The target is the ribosomal silencing factor RsfS from Gammaproteobacteria.

Target sequence: MQVEEIKSFINEKIDELKARDVLELDVSQKSSFTQCMLICSGNSKQHVRSIAKHVALEAKRSELEMVGIEGEDTGEWVLVDFGDVILHVMTDEQRDHYQIEKLWQ

Starting nanobody, numbered sequentially rather than by an antibody scheme: QVQLQESGGGLVQAGGSLRLSCAASGITSSNYIAAWYRQTPGKQRERIAIINPIGTAVYVDSVKGRFTISRDDAKNTMYLQMNSLIPEDTAVYYCNLDVFTSSGPQDFWGRGTQVTVSS

Here is the predicted structure of the unmutated complex.
């Protein structure tokens, strides 16, 4: 599946669970480990877990290859890794602390 | 500028352990994702582990349960603990940082360190 199809899939699934403040970073010219970082916020640690689990479960159902999902135990910053796209699901606290959107401005 | 230097590679018997280190200089914050890659002869370089600033780590299946990536932000050093090594782990191991900067993520690589696992 191509990067654009992976991004569209992820955007649909995170929207279904009301993920907030979605940000897409094209890093294909700046990073070797992935082509795109998708970042979104959840309202709570449990909401973060639910968003990430939903994406991972639906990826399995859609035969979309996934390297892994990690960070669910804390729910503070969960990674859902598709290789060419990595989804970051974060609480507002983690997002504010690292200020990811300010780092590319 | 950010510079990365790996160490800790070498020759080890199957079943043994090694700990790789990646020292970073020129870094002013812990706002990066760190990764370890390896390249076996005749194959493309593969990403085997990543770790984010809060310690969330993802591993490929071939190393899960045997390798552990970690970071010590006070020393700006990343580690790969390699246990239960098998000959298939023989490769050059590279550390990689994706540093979040004002112009977006920037990618930095070490020179690599050889790991050879004998049977």
């Amino acid at each position: 599946m191509q990067v654009e199809e992976i991004k569209s899939f992820i955007n649909e699934k995170i929207d279904e669970l009301k993920a907030r403040d979605v940000l897409e970073l094209d890093v294909s010219q700046k990073s070797s480990f992935t082509q795109c970082m998708l970042i979104c916020s959840g309202n709570s640690k449990q909401h973060v877990r639910s968003i990430a689990k939903h994406v991972a479960l639906e990826a399995k159902r859609s035969e979309l290859e996934m390297v892994g999902i990690e960070g669910e135990d804390t729910g503070e910053w969960v990674l859902v890794d598709f290789g060419d796209v990595i989804l970051h699901v974060m609480t507002d606290e983690q997002r504010d602390h690292y200020q990811i959107e300010k780092l590319w401005q | 500028q950010v510079q990365l230097q790996e160490s800790g590679g070498g020759l080890v018997q199957a079943g043994g352990s090694l700990r790789l280190s990646c020292a970073a200089s020129g870094i002013t914050s812990s706002n990066y994702i760190a990764a370890w890659y390896r390249q076996t002869p005749g194959k493309q370089r593969e990403r085997i582990a990543i770790i984010n600033p809060i310690g969330t780590a993802v591993y490929v299946d071939s190393v899960k349960g045997r390798f552990t990536i970690s970071r010590d932000d006070a020393k700006n050093t990343m580690y790969l603990q390699m246990n239960s090594l098998i000959p298939e782990d023989t490769a050059v191991y590279y550390c990689n940082l994706d540093v979040f900067t004002s112009s977006g993520p920037q990618d930095f690589w070490g020179r690599g360190t050889q790991v050879t696992v004998s049977s």

All structures and changes in binding described here are computed from modelled interfaces, and none is measured.

Y59E/F100W leaves predicted binding essentially unchanged. In CDR3, Phe100 lies against the target's Met37, Ile100 and Leu103, whereas the larger Trp keeps only Leu103. In CDR2, Tyr59 just grazes target Val67, and Glu brings a negative charge near target Glu70. Some neighbouring CDR3 contacts disappear, while framework Arg47 gains a hydrogen bond to the backbone of target Gly83. The starting design remains the parent.

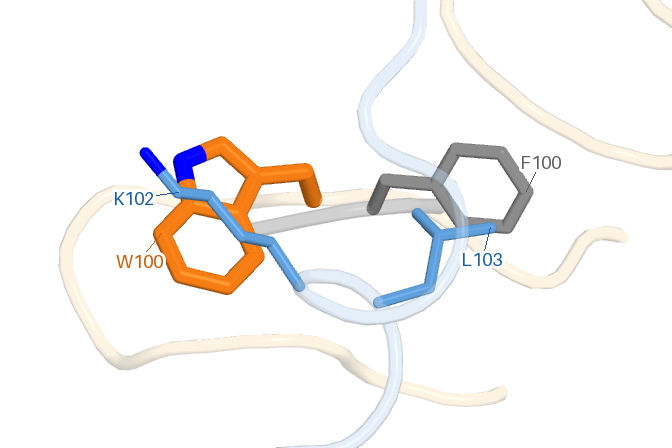
F100W near target Lys102 and Leu103, with the old binder laid onto the new pose (old side chain gray, new orange, target residues blue). The close-ups each come from a single predicted structure, whose polar contacts are dashed; the text follows the consensus of the predictions, so the two can differ.

I33L, in CDR1, is predicted to be neutral and is not kept. Both isomers rest against target Phe33, which suggests that this hydrophobic contact tolerates a change in branching.

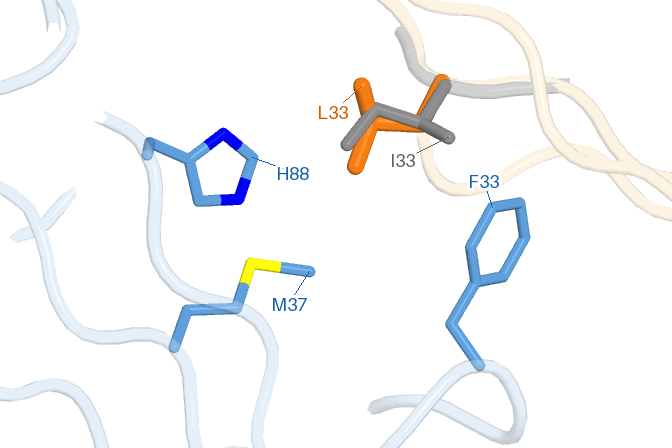
I33L with target Phe33, Met37 and His88.

With V58T, predicted binding is reduced. Val58 of CDR2 sits on target Val67, Gly68, Glu70 and Leu79, and the variant cannot be placed reliably on the target. Thr has nearly the shape of Val, so the likely cost is a hydroxyl replacing a methyl on a largely nonpolar patch.

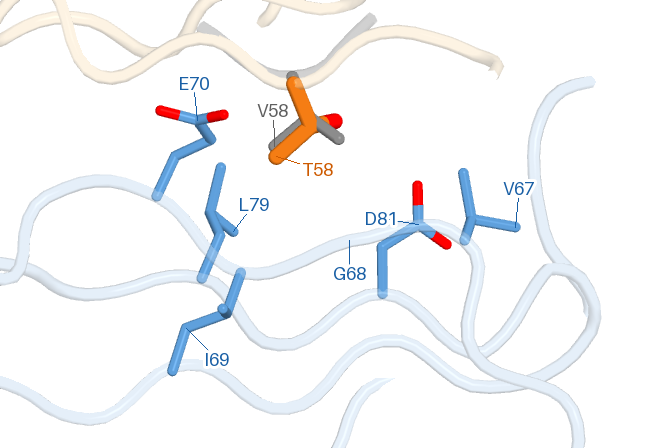
V58T with target Val67, Gly68, Ile69, Glu70, Leu79 and Asp81.

A57P underperforms the parent in silico. Ala57 makes only marginal contact with target Glu70, and the variant's binding mode is uncertain. Proline removes a backbone NH and restricts the chain, which may disturb the flanking CDR2 contact residues, Thr56 and Val58.

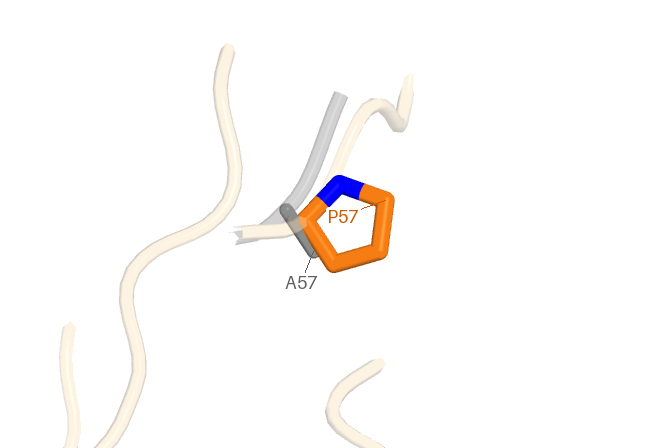
A57P, with the variant laid onto the parent's pose.

D107S makes no appreciable difference to predicted affinity. Asp107 of CDR3 lies against target Ser31 and Ser32 and hydrogen-bonds to Ser32 and the backbone of Lys30. Ser retains only a hydrogen bond to Ser32, so this polar network seems to contribute little. The parent keeps Asp.

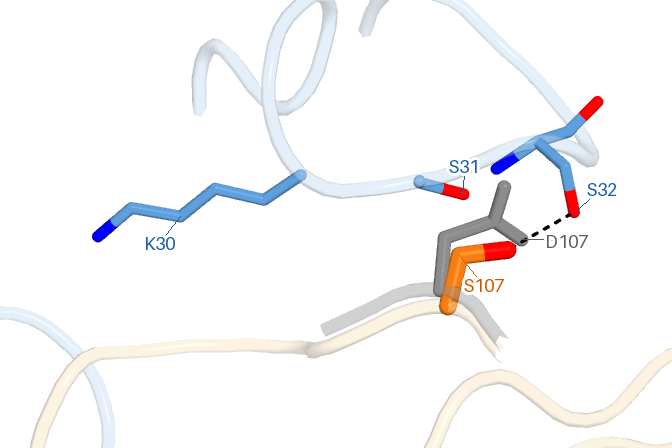
D107S with target Lys30, Ser31 and Ser32.

The neighbouring substitution Q106R is predicted to be deleterious. Gln106 only brushes target Lys30. A positive charge beside that lysine could be repulsive, but the variant yields no dependable pose in which to check this.

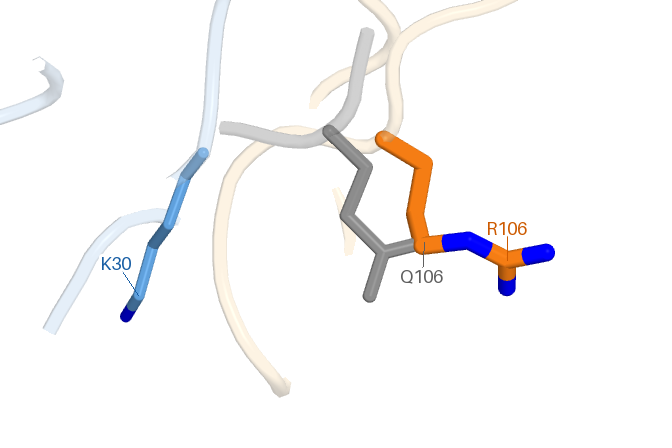
Q106R beside target Lys30.

Predicted affinity decreases with I54R. Ile54 of CDR2 nestles against target Glu76, Trp77 and Tyr98. Although Arg could in principle pair with the glutamate, the model finds no convincing complex, perhaps because the aromatic rings favor an uncharged, hydrophobic partner.

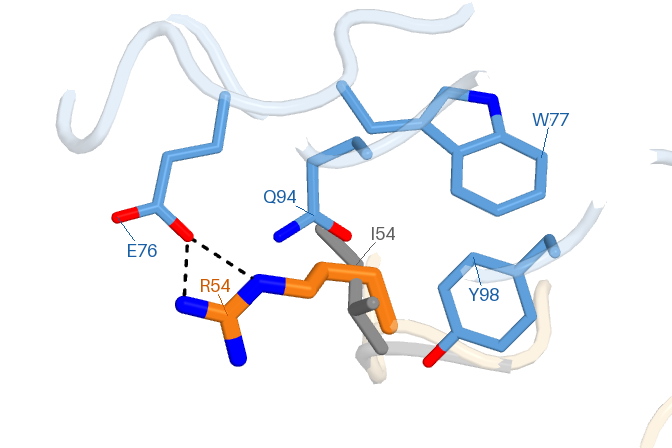
I54R with target Glu76, Trp77, Gln94 and Tyr98.

I54V also reduces predicted binding, again leaving the pose uncertain. Val stays hydrophobic but is one carbon shorter, so reaching target Trp77 and Tyr98 may matter as much as being nonpolar. Ile54 stays in the parent.

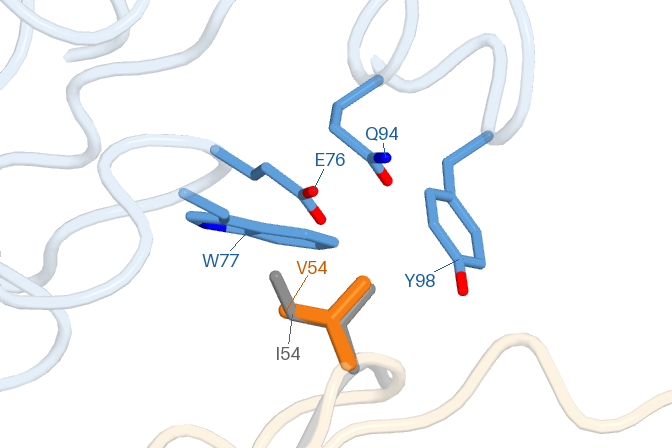
I54V with target Glu76, Trp77, Gln94 and Tyr98.

D107L increases predicted affinity by a large margin and becomes the parent. Leu abandons the polar contacts with target Lys30, Ser31 and Ser32 and settles on Val27 and Gln29. The interface shifts with it: binder Ile33 and Arg47 both leave target Phe33, Ile33 reaches Trp77, and Arg47 meets Ile86 and the backbone of Gly83. Since removing the charge with Ser was neutral, the gain probably comes from the new hydrophobic contact and the accompanying rearrangement.

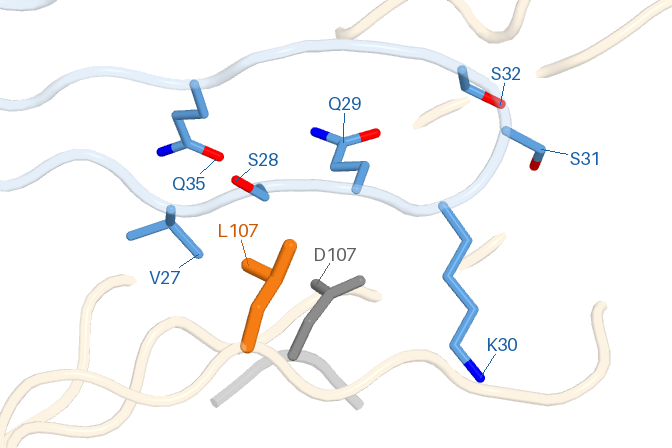
D107L with target Val27, Gln29, Lys30, Ser31 and Ser32.

On this parent, I33D sharply reduces predicted binding. Ile33 now lies against target Trp77 and His88, whereas Asp makes only glancing contact with Met37 and His88. The variant probably pays both for lost packing and for stripping water from a carboxylate. With the earlier tolerance of Leu, this points to a need for a nonpolar side chain.

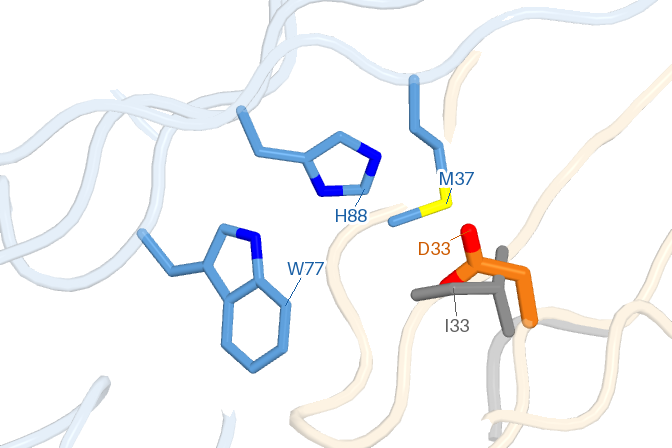
I33D with target Met37, Trp77 and His88.

S102T, in CDR3, is neutral in silico and is not carried forward. Ser and Thr both skim target Leu103, so the extra methyl apparently finds little to bury.

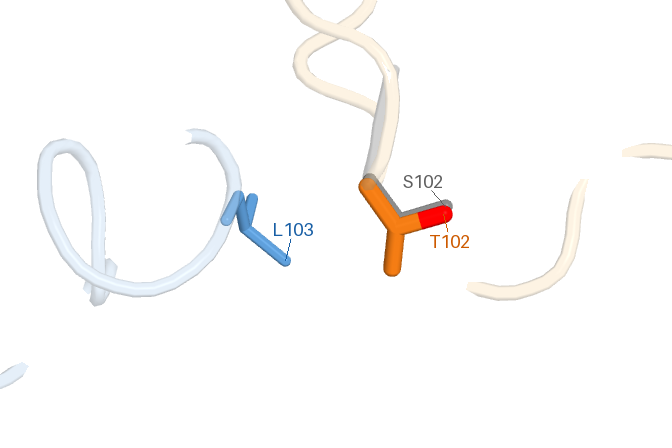
S102T beside target Leu103.

V58P is predicted to be strongly deleterious. In the parent, Val58 covers target Val67, Gly68, Glu70, Leu79 and Asp81, while the variant has no trustworthy pose. Proline is nonpolar, but its ring probably distorts the backbone that presents this side chain.

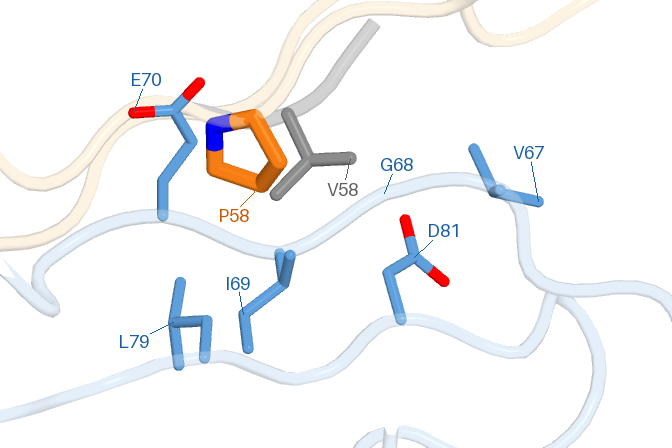
V58P with target Val67, Gly68, Ile69, Glu70, Leu79 and Asp81.

Y59L improves predicted binding and joins the parent. Leu, like Tyr, hardly reaches target Val67, so its own contacts do not explain the result. Nearby, binder Val60 comes onto Val67, Thr56 gains a hydrogen bond to the backbone of target Trp77, and Val58 loses target Gly68. The effect may be an indirect reseating of CDR2.

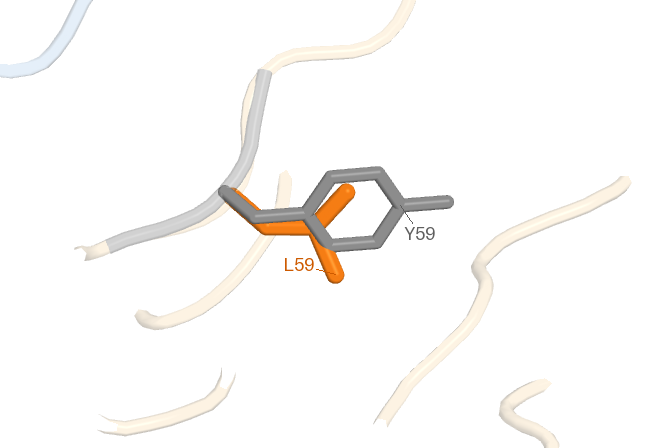
Y59L in the nanobody's CDR2.

T56V/D98F outperforms the parent in silico, and both substitutions are kept. Val56 gives up the hydrogen bond from Thr to the backbone of target Trp77, but holds on to Glu70 and Leu79 and adds Gly71. In CDR3, Asp98 is only at the fringe of target Val27 and Met37, whereas Phe covers both along with Leu25. Binder Ile33 also gains Met37. An aromatic ring plausibly suits these hydrophobic strand residues better than a carboxylate, though neither substitution is tested alone.

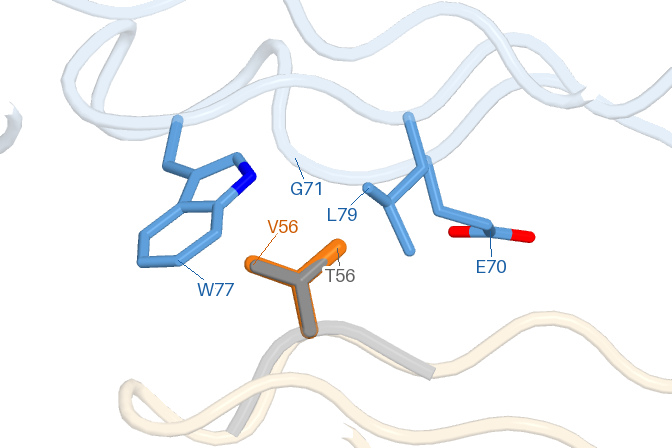
T56V with target Glu70, Gly71, Trp77 and Leu79.

With I54M/F100Y, predicted affinity increases, and the pair is carried forward. Met54 keeps the contacts of Ile with target Trp77 and Tyr98 and extends to Glu76 and Gln94, consistent with a site that prefers a long, uncharged side chain. Tyr100 trades target Met37, Ile100 and Leu103 for Leu25, Glu101 and Lys102, and its backbone hydrogen-bonds to Trp104. Its hydroxyl may suit these more polar surroundings. Binder Ile33 also picks up target Trp77 and His88, and Arg47 bonds to target Gln35. The credit cannot be divided between the substitutions.

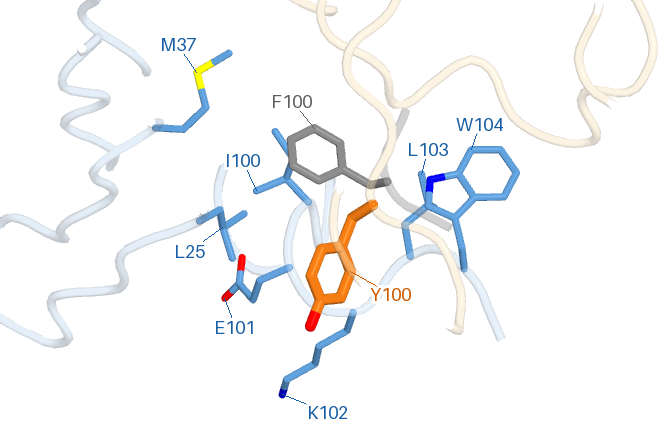
F100Y with target Leu25, Met37, Ile100, Glu101, Lys102, Leu103 and Trp104.

V58N causes a large decrease in predicted affinity. Asn hydrogen-bonds to target Asp81 and still touches Glu70, but loses the contacts of Val with Val67, Gly68 and Leu79. Binder Ile33 also lets go of target His88, and Arg47 of Gln35. As with Thr, a polar group seems a poor exchange for nonpolar packing here, so Val58 is retained.

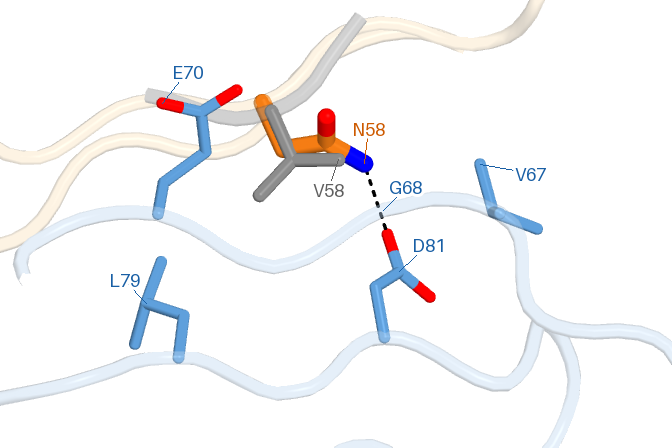
V58N with target Val67, Gly68, Glu70, Leu79 and Asp81.

The best design overall carries I54M/T56V/Y59L/D98F/F100Y/D107L. Its predicted binding is greatly improved over the start, and its interface is modelled with confidence.

Final sequence: QVQLQESGGGLVQAGGSLRLSCAASGITSSNYIAAWYRQTPGKQRERIAIINPMGVAVLVDSVKGRFTISRDDAKNTMYLQMNSLIPEDTAVYYCNLFVYTSSGPQLFWGRGTQVTVSS

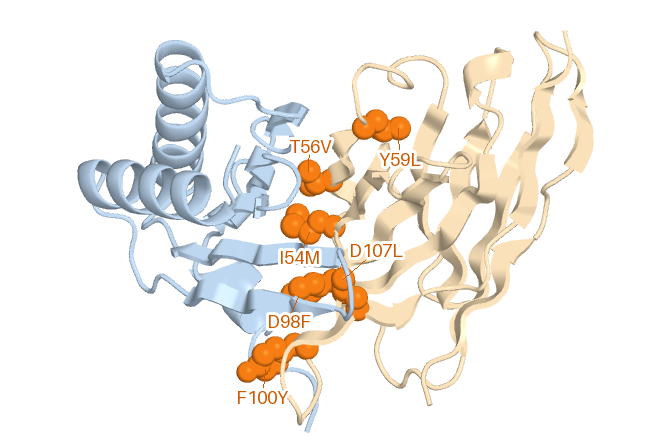
The final complex, with the target pale blue, the binder pale orange and the side chains that differ from the start as orange spheres.

Against RsfS, the predictions favor hydrophobic coverage of the exposed strands. In CDR3, that means Leu107 on target Val27 and Gln29, the largest gain from a lone substitution, together with Phe98 on Leu25, Val27 and Met37 and Tyr100 by the target's C-terminal loop. In CDR2, they favor Val58 on target Val67 and Leu79, Val56 beside it, Leu at 59, and a long nonpolar residue at 54 against Trp77 and Tyr98. The support for Met54, Val56, Phe98 and Tyr100 comes only from paired substitutions. Binder position 33 calls for an aliphatic side chain facing target Met37, Trp77 and His88. Framework Arg47, never varied, supplies a modelled salt bridge to target Asp81 and hydrogen bonds to Gln35 and Gly83.

The predictions disfavor Asp at binder position 33, Arg or the shorter Val at 54, polar residues at 58, proline at 57 or 58, and Arg at 106. Nearby target acids are not by themselves a reason to add polar groups: at 54 and 58, nonpolar side chains that fit are predicted to serve better.